# Mutational trials of a minibinder against a DUF4237 protein

The target was a DUF4237 domain-containing protein from Eubacteriales.

Target sequence: MLGRLLSGKAIGTDELVVRDTKFLDADENIDWEKWAPNGGRVPGTIKENQTIPAGTIIDRYGSQWGKYTSPAGVPYEQRALPYIENPNAYHKYEVLKPIDNVTISEIAPAFEQVGAGIQYELPNNIKKLKELDYIKEIK

Starting binder sequence: MSIHERDILDESVERFKFVMEEGGLDGIEEAEKIAKKAMKNLSKEGKKIFLEKLMKFLKKLAKELQ

Folding the sequences together gives this model.
């Protein structure tokens, strides 16, 4: 508890703070079904088995244990997340070798955010892809 | 399940598995923290799936230690 960050100079926390309590149900759980319909993807935009070429820059708000990324620089509101934007959770990566078996889709509007960003669902989490020299973290 | 909730669920499961397999005694404590955090961020249905995946993993791990 005391290790949680305070406003202002918060560092290193990956705390997920919901932007508005209206996104919560009566049990204080995020109401994903209500606020992120259609599984969070724009129907008809899902393309499987795509390849991301070497040199591509991708990013993510989240840890290396996830596999959902975007082309670098997609504005936060286009990611349609329910959370307050946390710069300490932001990570950027360079693709070193072509990554096959990627699912590319357009992010649906959700949580009162416009969506429309592009999402890359990678075939493995970031950590595994780093270990296999497919990507490296960059500043 | 939305891609956003699935991301949290999958991330939490993978991290839980890693610290349980690689972290020794400190890994067990970290795994507990991971599970508690995931439970705060998942829907009721997401929590159920998360716990089912953890239980399946723990049964597999227990078998390998026999």
């Amino acid at each position: 508890m005391l290790g949680r960050l305070l406003s202002g100079k918060a560092i290193g926390t990956d705390e997920l703070v919901v932007r508005d309590t209206k996104f919560l149900d009566a049990d204080e759980n995020i109401d994903w079904e209500k606020w992120a319909p259609n599984g969070g993807r724009v129907p008809g935009t899902i393309k499987e088995n795509q390849t991301i070429p070497a040199g591509t820059i991708i990013d993510r708000y989240g840890s290396q244990w996830g596999k959902y990324t975007s082309p670098a620089g997609v504005p936060y509101e286009q990611r349609a997340l329910p959370y307050i934007e946390n710069p300490n959770a932001y990570h950027k990566y360079e693709v070193l070798k072509p990554i096959d078996n990627v699912t590319i889709s357009e992010i649906a509007p959700a949580f009162e955010q416009v969506g429309a960003g592009i999402q890359y669902e990678l075939p493995n989490n970031i950590k595994k892809l780093k270990e296999l020299d497919y990507i490296k973290e960059i500043k | 399940m939305s891609i956003h909730e699935r991301d949290i669920l999958d991330e939490s499961v993978e991290r839980f598995k890693f610290v349980m397999e690689e972290g020794g005694l400190d890994g067990i404590e970290e795994a507990e923290k991971i599970a508690k955090k995931a439970m705060k961020n998942l829907s009721k249905e997401g929590k159920k799936i998360f716990l089912e995946k953890l239980m399946k993993f723990l049964k597999k791990l227990a078998k390998e230690l026999q």

All structures and binding effects described here came from computation rather than measurement.

## Trial 1: I3E

In predicted binding, the I3E variant fell far short of the starting design, which remained the running best. I3, in the binder's first helix, had formed a backbone-to-backbone hydrogen bond with target G39 and rested against target G40, R41 and Q119. With glutamate there, the binder could not be placed reliably. The cost of removing water from a charged group at this site was a plausible cause.

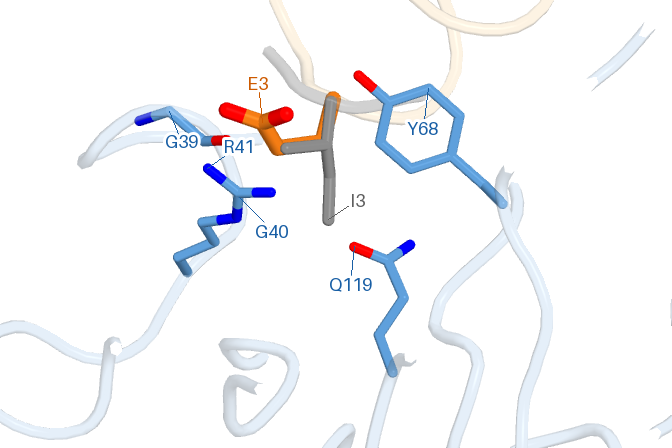
I3E laid onto the earlier design's pose, with the old side chain gray, the new one orange, and target G39, G40, R41, Y68 and Q119 blue. Throughout, dashed lines are the polar contacts of just the one model drawn; the text follows the consensus of the predictions, so the two can differ.

## Trial 2: I3F

When I3F was introduced, the modelled complex was tighter, and the variant became the running best. Phenylalanine kept the backbone bond to target G39 and the contacts with G40 and Q119, while exchanging R41 for Y68 and I107. Its larger ring probably suited these aromatic and aliphatic neighbours better. The gain came despite a lost salt bridge between binder R15 and target D14.

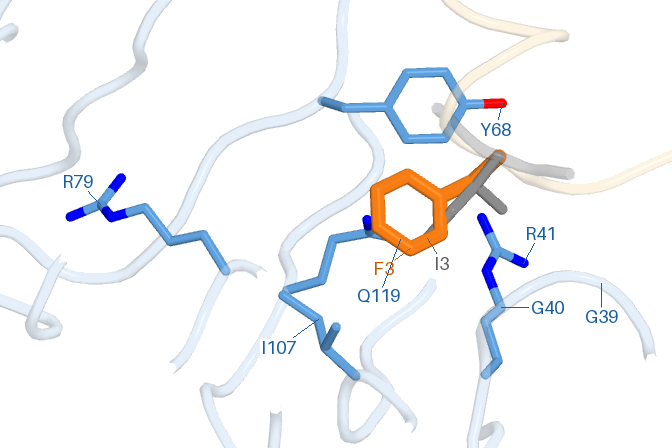
I3F with target G39, G40, R41, Y68, I107 and Q119.

## Trial 3: H4Q

Modelling indicated that H4Q strengthened the interface, and the mutation was carried forward. In the first helix, histidine had touched target W32, L81 and F111 and hydrogen-bonded to the backbone of A80. Glutamine retained all but the L81 contact. Its flexible amide may have met the backbone more comfortably than a rigid ring, although the contacts alone did not explain the gain.

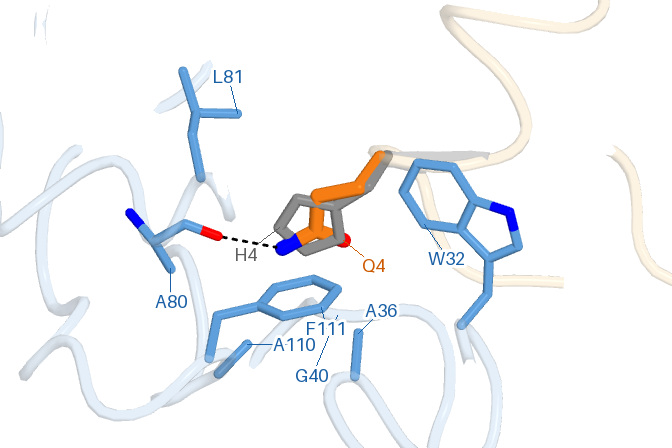
H4Q with target W32, A80, L81 and F111.

## Trial 4: F18Y

The F18Y variant was predicted to bind about as well as the running best and was not retained. Farther along the first helix, either ring lay against target W65 and K127. The added hydroxyl found no hydrogen-bonding partner on the target and apparently made little difference.

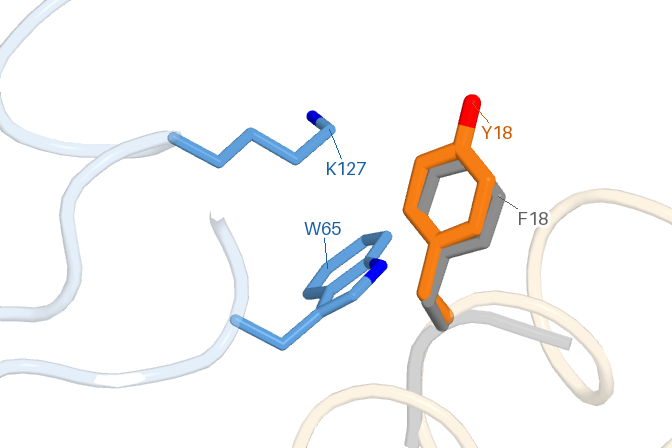
F18Y beside target W65 and K127.

## Trial 5: R15E/F18H

The binding prediction for R15E/F18H was a gain, and both mutations entered the running best. These first-helix positions stayed against target W65, although H18 lacked phenylalanine's contact with target K127. Elsewhere, binder E11 recovered a salt bridge with target R60, binder I8 regained target Y83, and binder Q4 traded target F111 for L81. A close approach of like charges, binder E45 and target E33, also disappeared. The helix may have seated better as a whole, but this trial could not divide the credit between the mutations.

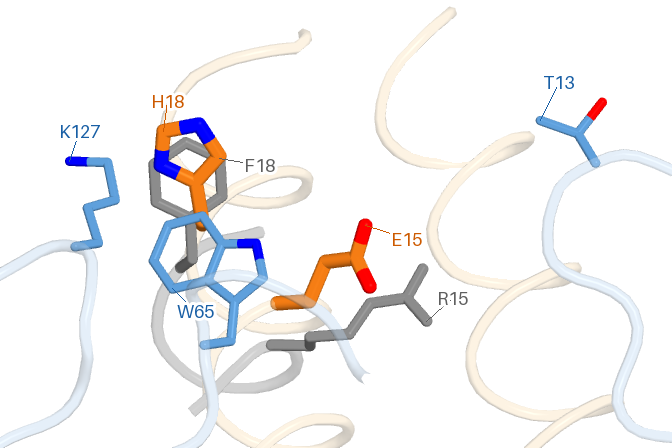
R15E/F18H with target T13, W65 and K127.

## Trial 6: K37I

In the K37I variant, the computed interaction was essentially preserved, and the running best stood. From the second helix, lysine had hydrogen-bonded to the backbone of target D14 and touched L16. Isoleucine, whose side chain cannot form hydrogen bonds, only grazed D14. The lysine contacts therefore seemed to offer little net benefit.

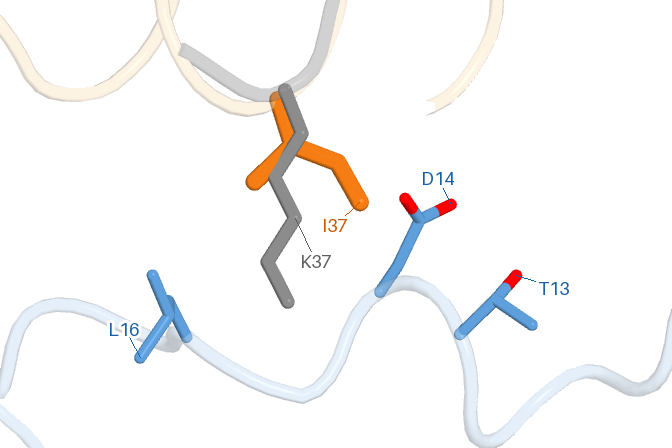
K37I near target T13, D14 and L16.

## Trial 7: E15V

The E15V variant underperformed the running best in predicted binding and was set aside. Valine kept the contact with target W65 and added target I11, but the binder shifted. Its Q4 lost target L81, and its K37 and N41 lost target L16. A new nonpolar contact apparently could not compensate for the altered seating.

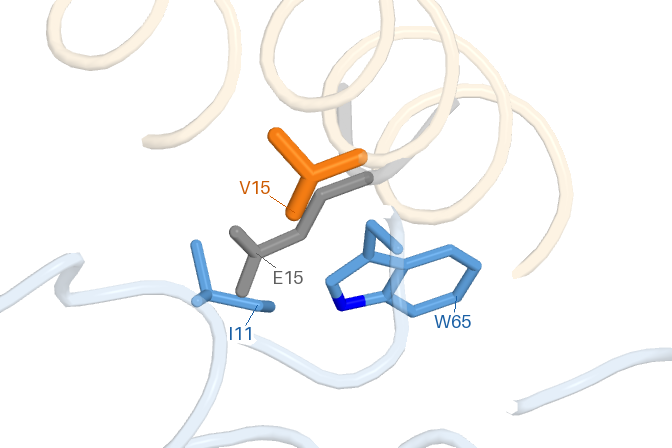
E15V with target I11 and W65.

## Trial 8: E5I

When E5I was introduced, the predicted complex was far weaker, so E5 stayed. This first-helix glutamate had lain against target W32 without forming a salt bridge to the target. Although isoleucine often pairs well with tryptophan, the variant yielded no dependable bound arrangement from which to read a cause.

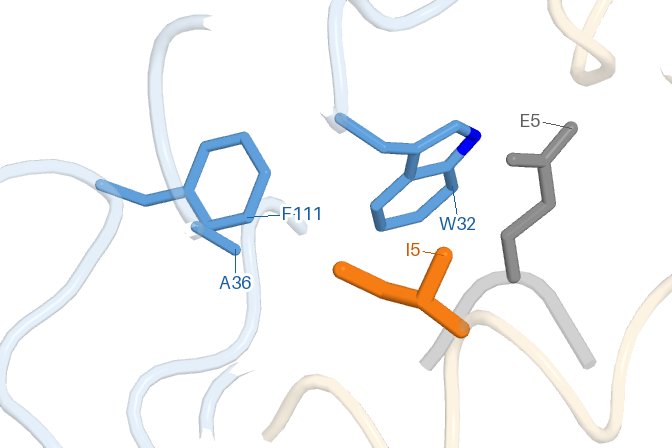
E5I with target W32, A36 and F111.

## Trial 9: E5F

Modelling indicated that E5F greatly weakened the interface, and it was discarded. Phenylalanine could in principle have replaced glutamate's contact with target W32 by ring stacking, but the binder's placement was again uncertain. Because phenylalanine lacks isoleucine's β-branch, branching alone could not account for both losses.

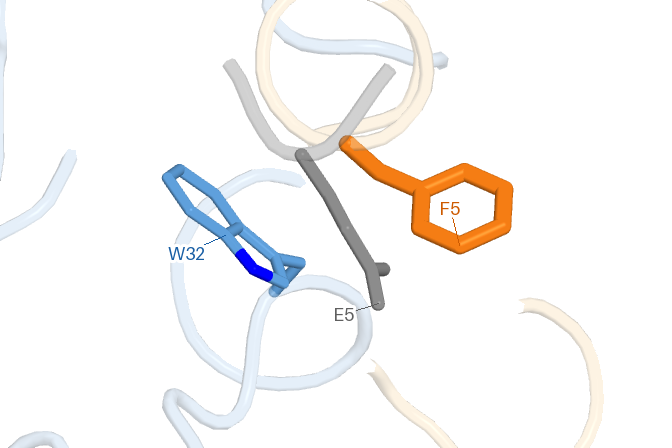
E5F beside target W32.

## Trial 10: E5W

The E5W variant was predicted to be a weaker binder than the running best and was not kept. Tryptophan maintained the contact with target W32, and binder E11 added packing against target S63. Binder I8, however, lost its own contact with W32, suggesting that the bulky indole was accommodated at a neighbour's expense.

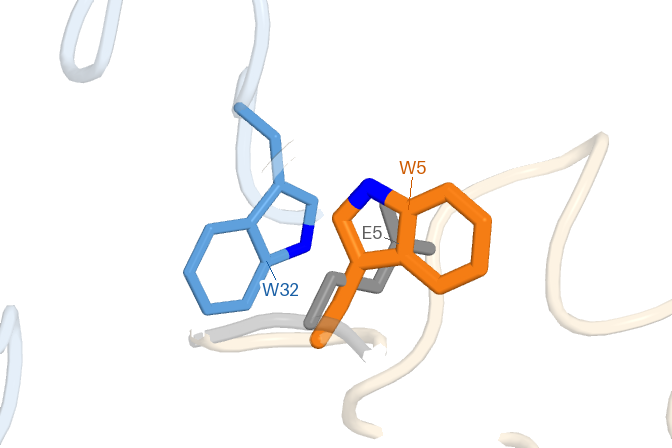
E5W beside target W32.

## Trial 11: K37R

The binding prediction for K37R was no appreciable change, and lysine remained. Arginine conserved the positive charge but only brushed target D14, giving up the backbone hydrogen bond and the contact with target L16. Together with K37I, this suggested a position tolerant of quite different chemistries.

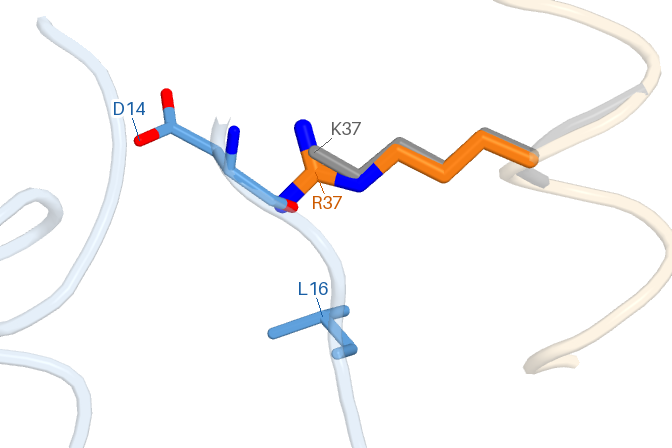
K37R near target D14 and L16.

## Trial 12: E5V

In the E5V variant, the computed interaction was greatly weakened, and the mutation was dropped. Valine still met target W32, but the binder moved. Its Q4 lost both the hydrogen bond to target A80 and the contact with L81, while its R6 left target Y68. Loss of the carboxylate, perhaps compounded by valine's low helix propensity, may have unsettled the start of the helix.

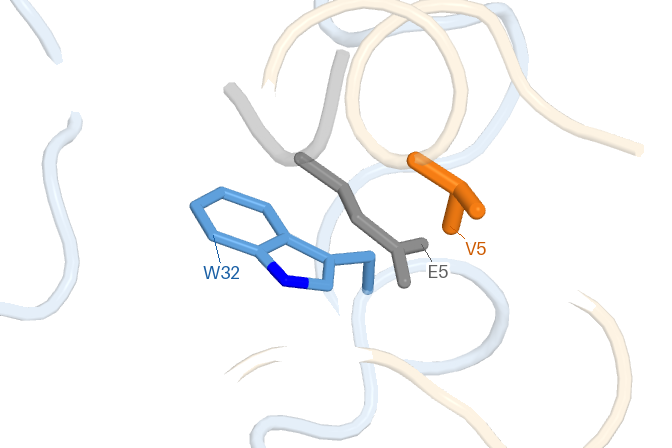
E5V beside target W32.

## Trial 13: E15R/K47M

Predicted binding of the E15R/K47M variant fell below that of the running best, and neither mutation was kept. Arginine touched target I11 as well as W65. In the third helix, methionine gave up lysine's hydrogen bond to target N29 and found no lasting partner. Binder D10 gained a salt bridge with target K67, but binder Q4 traded target L81 for F111, and binder I8 and K37 lost target Y83 and L16, respectively. This partial reversal of trial 5 hinted at a role for E15 without isolating it.

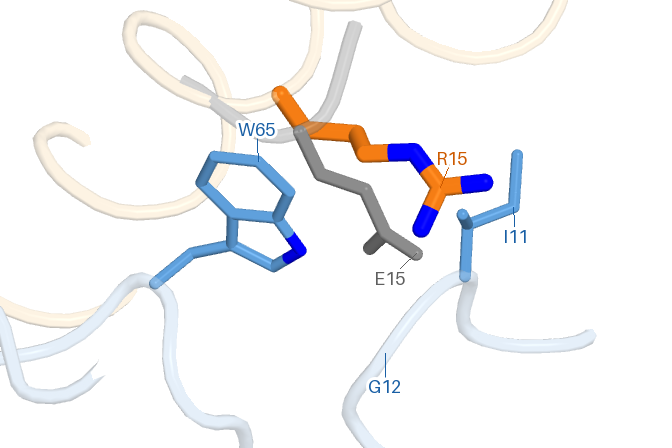
E15R with target I11, G12 and W65.

## Trial 14: E5Y

When E5Y was introduced, the modelled complex was weaker, and the running best was unchanged. Tyrosine stayed against target W32, while binder Q4, I8 and K37 lost target L81, Y83 and L16, respectively. Like tryptophan, it carried a polar group and cost less than the wholly nonpolar replacements, consistent with a preference for polarity or charge at position 5.

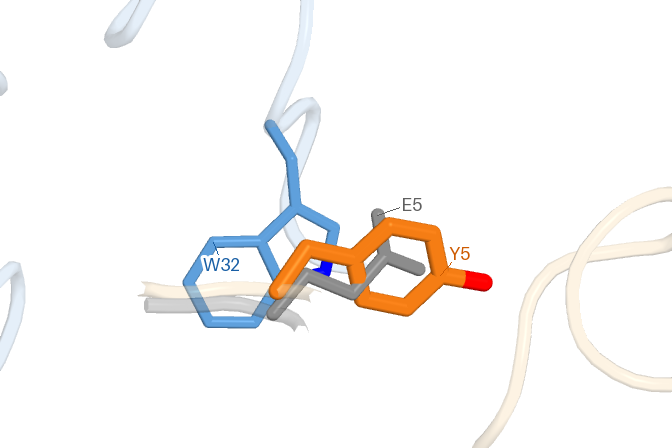
E5Y beside target W32.

## Trial 15: E11Q

Modelling indicated that E11Q left the interface about as strong as before, and it was not adopted. In the middle of the first helix, glutamine replaced the salt bridge to target R60 with a hydrogen bond. It retained the bonds to the side chain and backbone of target S63 and the contact with W65. Hydrogen bonding thus seemed more important here than formal charge.

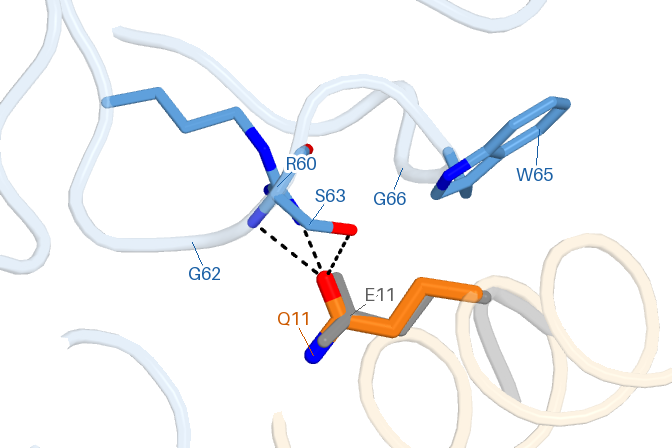
E11Q with target R60, S63 and W65.

## Trial 16: E15D/L42H

The E15D/L42H variant was expected to bind more weakly than the running best and was set aside. The shorter aspartate scarcely reached target W65. In a binder loop, L42 had only skimmed target N29 and W32, and histidine skimmed W32 alone. Binder Q4 traded target L81 for F111, binder K37 and N41 lost target L16, and binder E45 again approached target E33. Side-chain length at position 15 may have mattered, though L42H could have contributed.

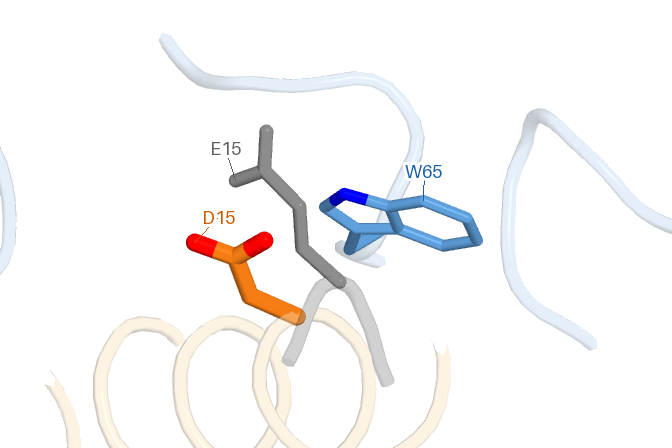
E15D beside target W65.

## Trial 17: K47Y

The binding prediction for K47Y was essentially no change, so lysine was retained. Tyrosine lost the hydrogen bond to target N29 and made no persistent target contact, while binder E11 gained packing against target S63. The N29 bond appeared dispensable, making its loss a less likely explanation for trial 13.

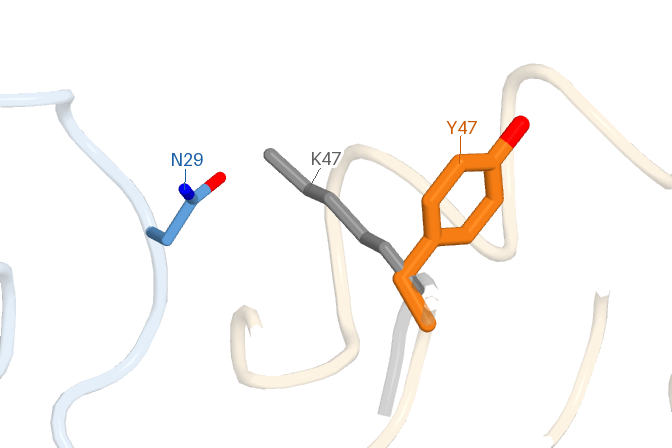
K47Y near target N29.

## Trial 18: F3Q/Q4F

In the F3Q/Q4F variant, the predicted interaction was greatly weakened, and the swap was discarded. Q3 kept the backbone bond to target G39, added a hydrogen bond to the G40 backbone and touched R41 and Y68, but lost I107 and Q119. F4 met target W32, A36, G40, L81 and I107 without replacing glutamine's bond to A80. Binder R6 and K37 also lost target Y68 and L16, respectively. Neither mutation was tested alone, but the placement of ring and amide seemed to matter more than the breadth of contact.

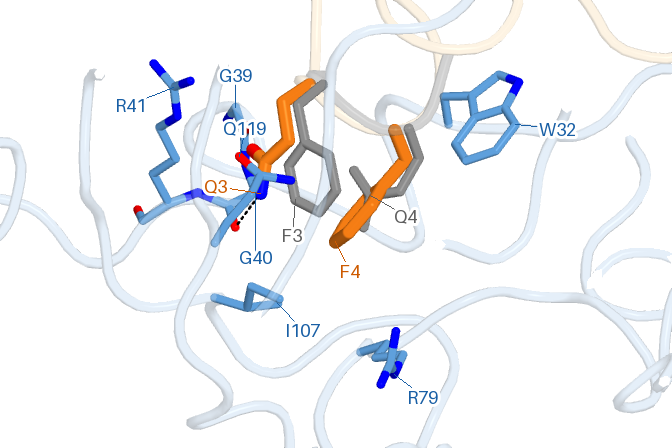
F3Q/Q4F with target W32, G39, G40, R41, I107 and Q119.

## The final design and the target's preferences

The overall best design emerged in trial 5 and carried I3F/H4Q/R15E/F18H. It was predicted to bind far better than the starting design, with a confidently modelled interface.

Final binder sequence: MSFQERDILDESVEEFKHVMEEGGLDGIEEAEKIAKKAMKNLSKEGKKIFLEKLMKFLKKLAKELQ

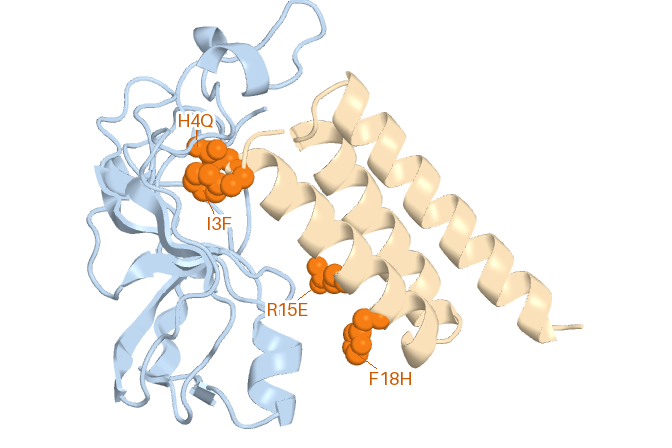
The whole final complex, with the target pale blue, the binder pale orange, and side chains differing from the start as orange spheres.

The predictions favored an interface carried by the binder's first helix. Near its start, they preferred phenylalanine at position 3, against target Y68 and I107, and glutamine at position 4, bonded to the backbone of target A80. Glutamate at position 5, beside target W32, outperformed every replacement tried.

In the middle, binder D7 paired with target R60, and binder I8 met target W32 and Y83, though neither was varied. Position 11 accepted either an acid or an amide bonded to target R60 and S63. Farther along, binder E14, E15 and H18 lay against target W65. Glutamate was favored at position 15, while the separate contribution of H18 remained unresolved. Binder positions 37 and 47 tolerated the replacements tried singly.

The predictions argued against glutamate at position 3, swapping the ring and amide at positions 3 and 4, and valine at position 15. They most consistently disfavored aliphatic or aromatic residues at position 5, even with a target tryptophan alongside.